Interviewer: What chemical problem does this site on the DUF3887 domain-containing protein from Mycobacteriaceae pose?

Designer: A binder must cover greasy helix and strand side chains while accommodating the polar and positively charged groups around them. All structures and outcomes here are computed, so real binding may differ.

Interviewer: The target sequence is MLPDQVALATLDEIVRGDYPAAAADFNPTMQSLLPTQALQQSWDLYQQVFGAYQSHGVPENIQRGDVTVVNVPLQMTRRPGQFRLSVQPDGTVASLTFLKEGVPVP

The starting minibinder is DEEEEKIMKIKAEFKEIVEELKDADEEKEEELREKLLNLKFEFSEAFEKILEENPEKREEELKAFKAYLEMFLKMFEQ

How do they meet?

Designer: The binder's first helix rests on target L45 and Q48, and its third runs from target Q41 to K100. Binder D23 and E29 supply salt bridges.

Interviewer: What does the mutant A64→D/Y68→L do?

Designer: It brings a large predicted loss. Y68 lies against target Q41 and L45, with A64 grazing Q41, but the mutant has no reliable placement. Either substitution could be responsible.

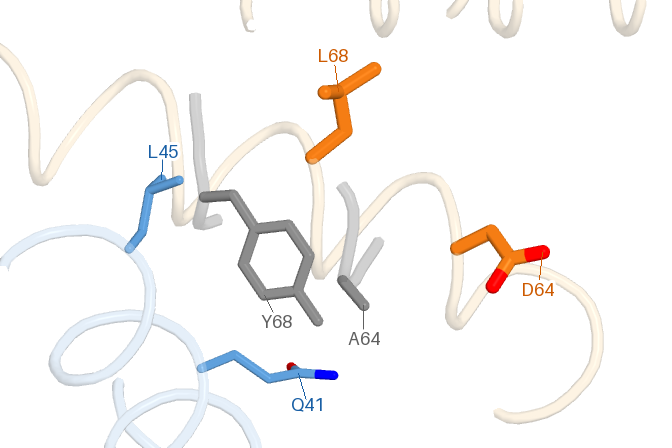
Y68→L and A64→D overlaid on the earlier pose near target Q41 and L45, with old side chains gray, new ones orange and target residues blue. The close-ups each come from a single predicted structure, whose polar contacts are dashed; the text goes by what most predictions agree on, which may be fewer bonds.

Interviewer: And K22→R/M71→R/K74→T/F76→S?

Designer: The predicted loss is large, and the pose becomes uncertain. Serine cannot match F76's coverage of target F50, and arginine puts a charge where M71 meets target S42. Both are plausible costs.

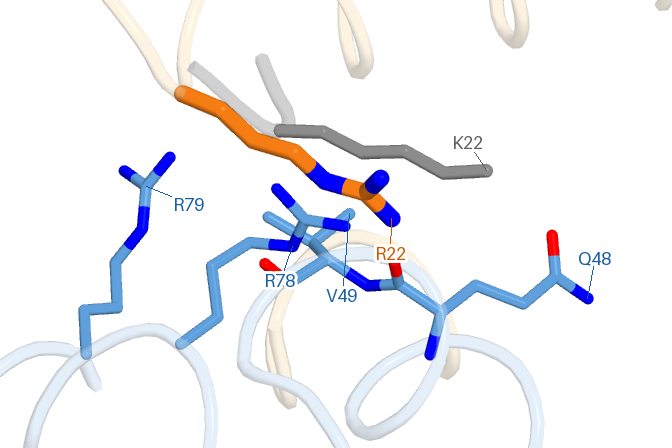
K22→R overlaid on the earlier pose near target Q48, V49, R78 and R79.

Interviewer: How about Y68→W/F76→S?

Designer: Another large predicted loss, with no dependable pose. Both failing mutants with S76 remove the ring from target F50, though the bulky W68 may contribute here.

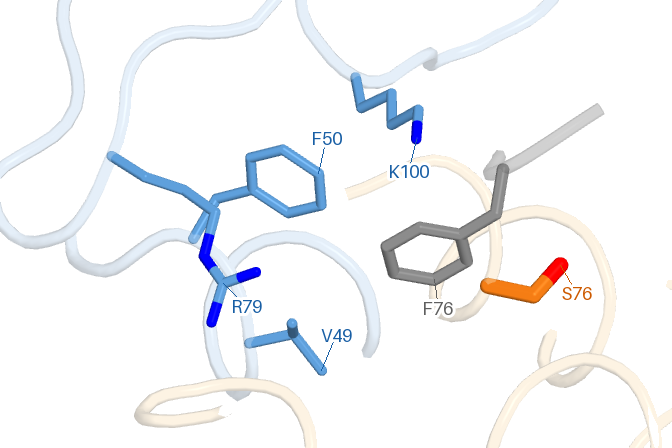
F76→S overlaid on the earlier pose near target V49, F50, R79 and K100.

Interviewer: What follows from M71→H/M75→Q?

Designer: A predicted loss. M75 sits against target Y46 and shares a backbone hydrogen bond with target K100. Polar glutamine may suit that aromatic neighbour poorly, but the new contacts are uncertain.

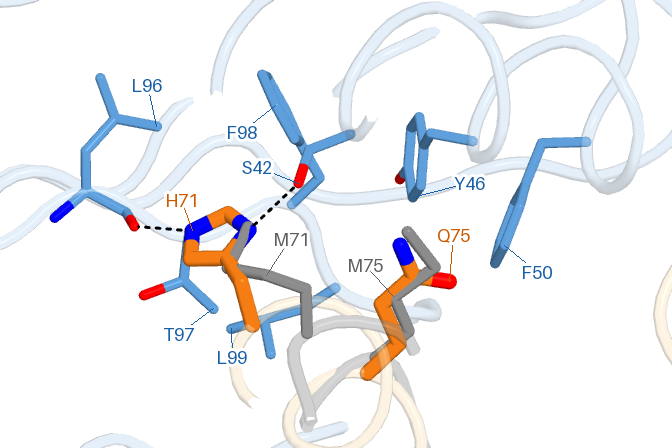
M75→Q and M71→H near target S42, Y46, F50 and F98.

Interviewer: Take K22→E/D23→E/F76→H/E77→D.

Designer: That gives a large predicted loss and no trustworthy placement. Acids might seem suited to target R78 and R79, but histidine also replaces the greasy ring on target F50, so their effect is hidden.

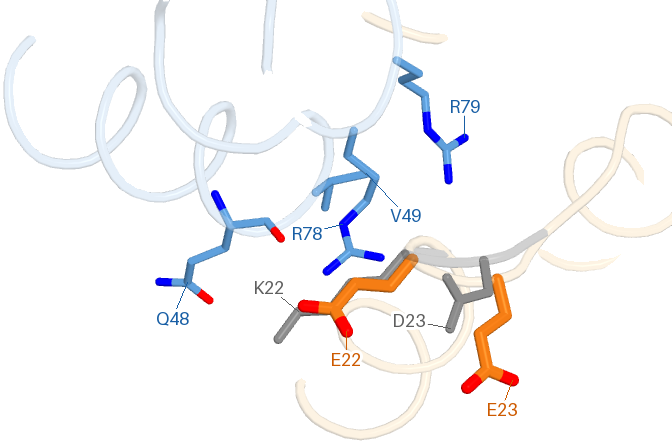
K22→E and D23→E overlaid on the earlier pose near target R78 and R79.

Interviewer: What about L21→F/D23→S/F76→Y/Q78→D?

Designer: The prediction is essentially unchanged, so the starting sequence remains the working design. F21 reaches target V49, while its backbone bond to target R79 and D23's salt bridge to target R78 disappear. Y76 retains phenylalanine's contacts. These changes may cancel.

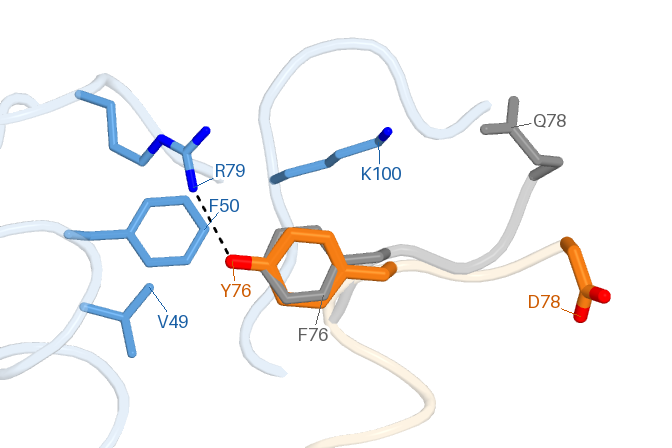
F76→Y and Q78→D near target V49, F50, R79 and K100.

Interviewer: And K74→H/M75→W?

Designer: A loss is predicted, without a settled pose. K74 only brushes target T97 and L99, whereas M75 lies against target Y46, where rigid tryptophan may fit less easily.

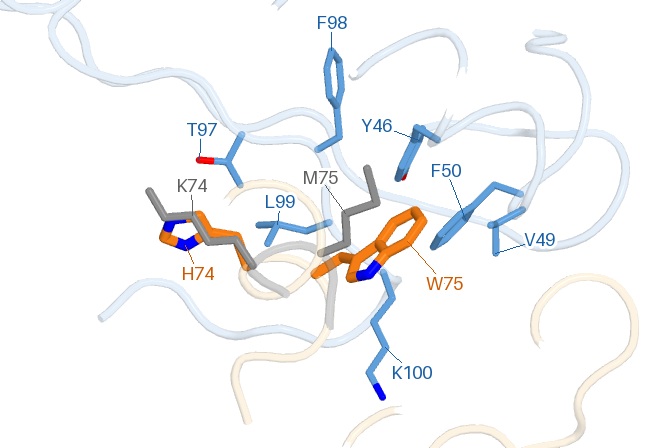
M75→W and K74→H near target Y46, T97, L99 and K100.

Interviewer: How does V18→A/L21→M fare?

Designer: It yields a large predicted gain and becomes the working design. A18 eases off target L45, while M21 reaches target V49 and keeps the backbone bond to target R79. Binder M71 also picks up target F98, although F72 and F76 each shed a contact. A smaller residue beside a flexible one may let the helices settle better.

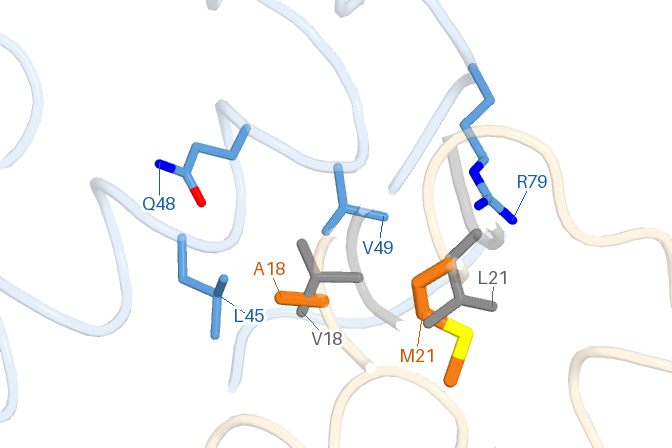
L21→M and V18→A near target L45, Q48, V49 and R79.

Interviewer: From there, what does F76→W/Q78→E do?

Designer: It produces a large predicted loss. W76 adds target V49 and K100 to the F50 contact, and binder E78 forms a salt bridge with target K100. These apparently favorable contacts leave the result unexplained.

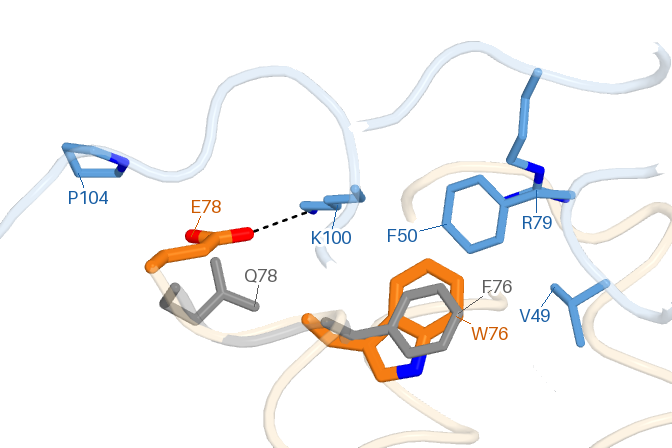
F76→W and Q78→E near target V49, F50, K100 and P104.

Interviewer: And K22→M/Y68→D?

Designer: The result is a predicted loss. M22 still meets target Q48, but D68 only grazes target Q41, abandoning target S42 and L45. Binder M71 and M75 both leave target F98. A short, charged side chain probably covers this helix poorly.

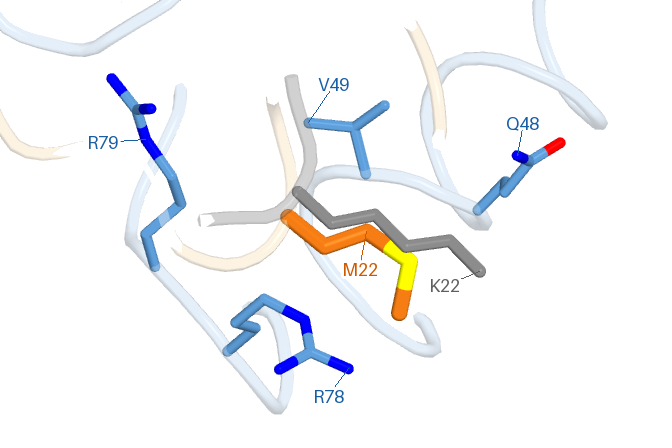
K22→M near target Q48, V49, R78 and R79.

Interviewer: What happens with Y68→V/M71→Q?

Designer: A predicted gain, and both carry forward. V68 trades target S42 and L45 for A38, keeping Q41. Q71 leaves target F98 but retains L34 and S42, and hydrogen-bonds to the backbone of target L96. An amide can satisfy an exposed strand edge, which may help, though neither substitution appears alone.

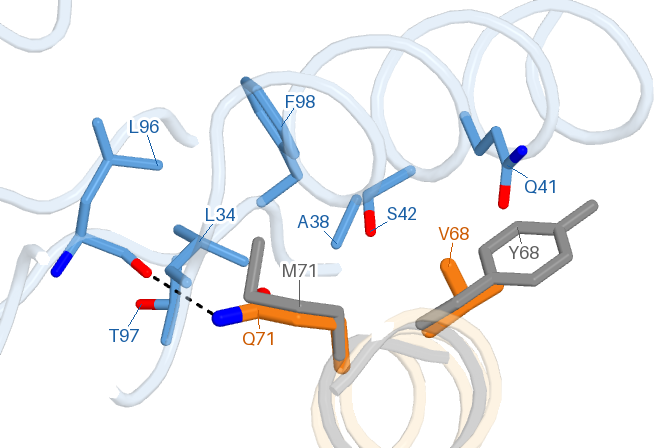
M71→Q and Y68→V near target L34, A38, Q41, S42 and L96.

Interviewer: Consider Q71→N/F72→R/F76→Y/Q78→L.

Designer: A large loss is predicted, with the placement unresolved. Shorter asparagine may not reach target L96, and arginine brings charge to where F72 covers target L45 and V49. Y76 is tolerated in an earlier mutant, making it a weaker suspect.

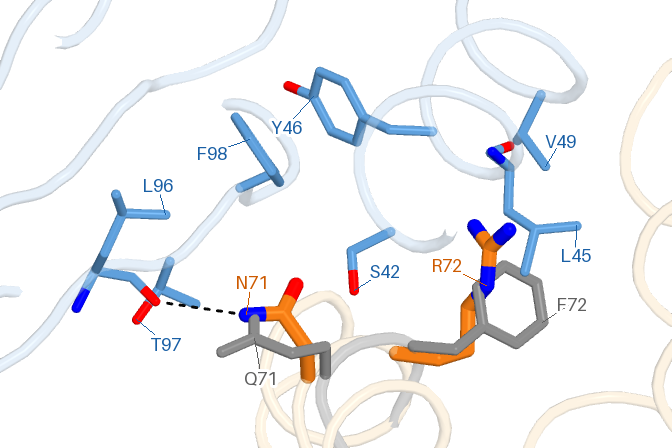
Q71→N and F72→R near target L45, V49 and L96.

Interviewer: What about A64→Y/A67→M?

Designer: They come out as a predicted loss. Y64 adds target P35 to its Q37 contact, and M67 settles on target L33, P35 and A38, but Q71's bond to target L96 vanishes. The added bulk may shift the helix.

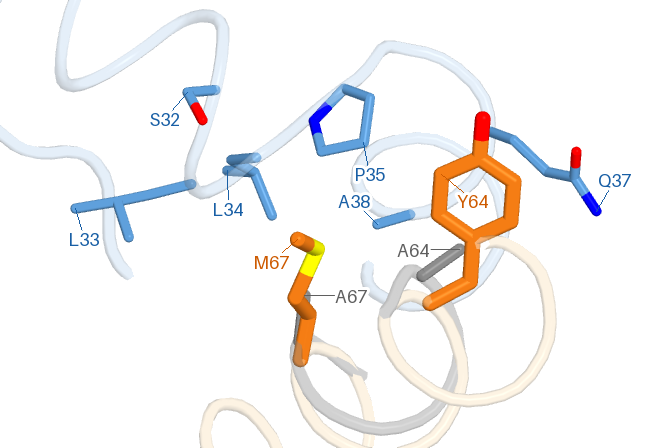
A67→M and A64→Y near target L33, P35, Q37 and A38.

Interviewer: And M75→F/F76→H?

Designer: This pair suffers a large predicted loss. F75 adds target S42 and L45, but H76 slips off target F50 and scarcely meets V49. Binder M21 also loses its bond to target R79. Uncovering that hydrophobic patch is a plausible cause.

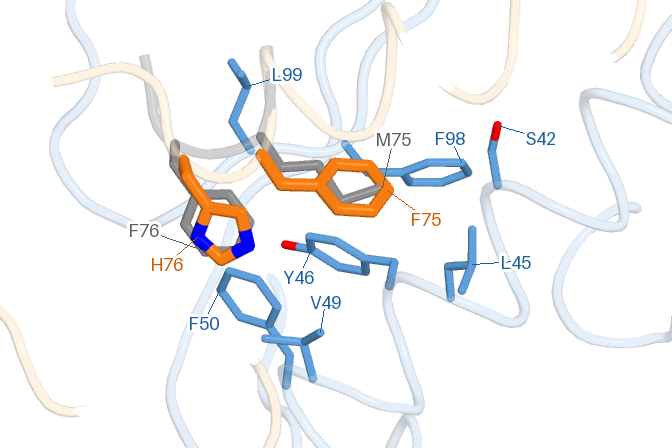
M75→F and F76→H near target L45, Y46, V49 and F50.

Interviewer: How does E19→I/A24→M turn out?

Designer: As a large predicted loss. I19 loses glutamate's faint contact with target Q48, and M24, like alanine, only skims target R79. Elsewhere, E29's salt bridge to target R79 breaks and F76 leaves target V49, which may explain the cost.

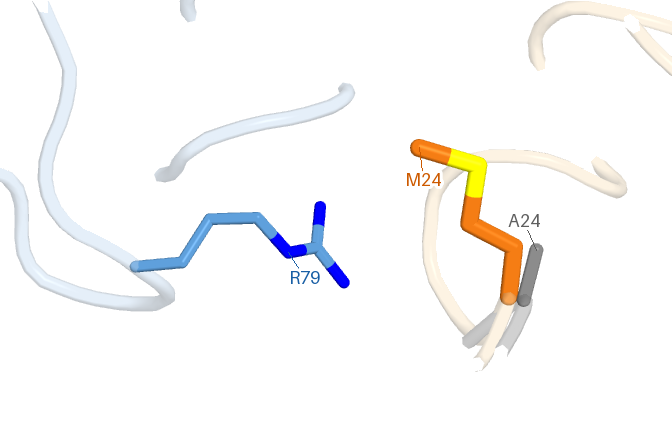
A24→M beside target R79.

Interviewer: And E3→N/K22→V/K63→E/A64→V?

Designer: Together they make a predicted gain and are kept. V22 stays against target R78 without lysine's nearby positive charge, and V64 adds target A38 to its Q37 contact. Both may help, despite M21 losing its bond to target R79. Binder positions 3 and 63 make no lasting target contact before or after.

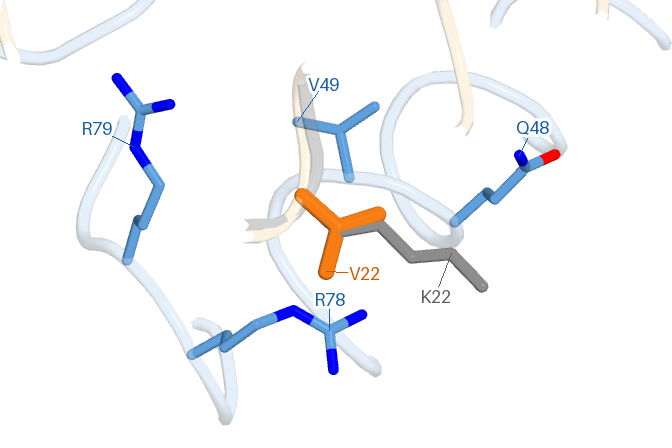
K22→V near target Q48, V49, R78 and R79.

Interviewer: Which design is best overall?

Designer: That one, a large predicted gain over the start, with a confidently modelled interface. Its sequence is DENEEKIMKIKAEFKEIAEEMVDADEEKEEELREKLLNLKFEFSEAFEKILEENPEKREEELEVFKAVLEQFLKMFEQ

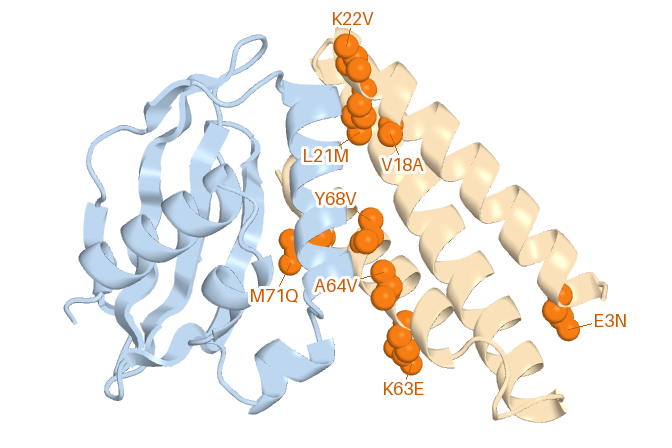
The final complex, with the target pale blue, the binder pale orange and side chains differing from the start as orange spheres.

Interviewer: So what does this target want?

Designer: The predictions favor hydrophobic cover from binder F14, M21, F72 and F76 over target L45, V49 and F50, with flexible M75 against target Y46 and F98. They favor small side chains at binder 18, 64 and 68, and glutamine at 71 reaching the target's L96 backbone. At the positive rim, they favor valine at binder 22 and E29 pairing with target R79 and K100.

They disfavor mutants carrying serine, histidine or tryptophan at binder 76, charge at 68, 71 or 72, or extra bulk at 64 and 67 together. Since substitutions come in groups, each preference is an inference, and more contacts alone do not ensure a predicted gain.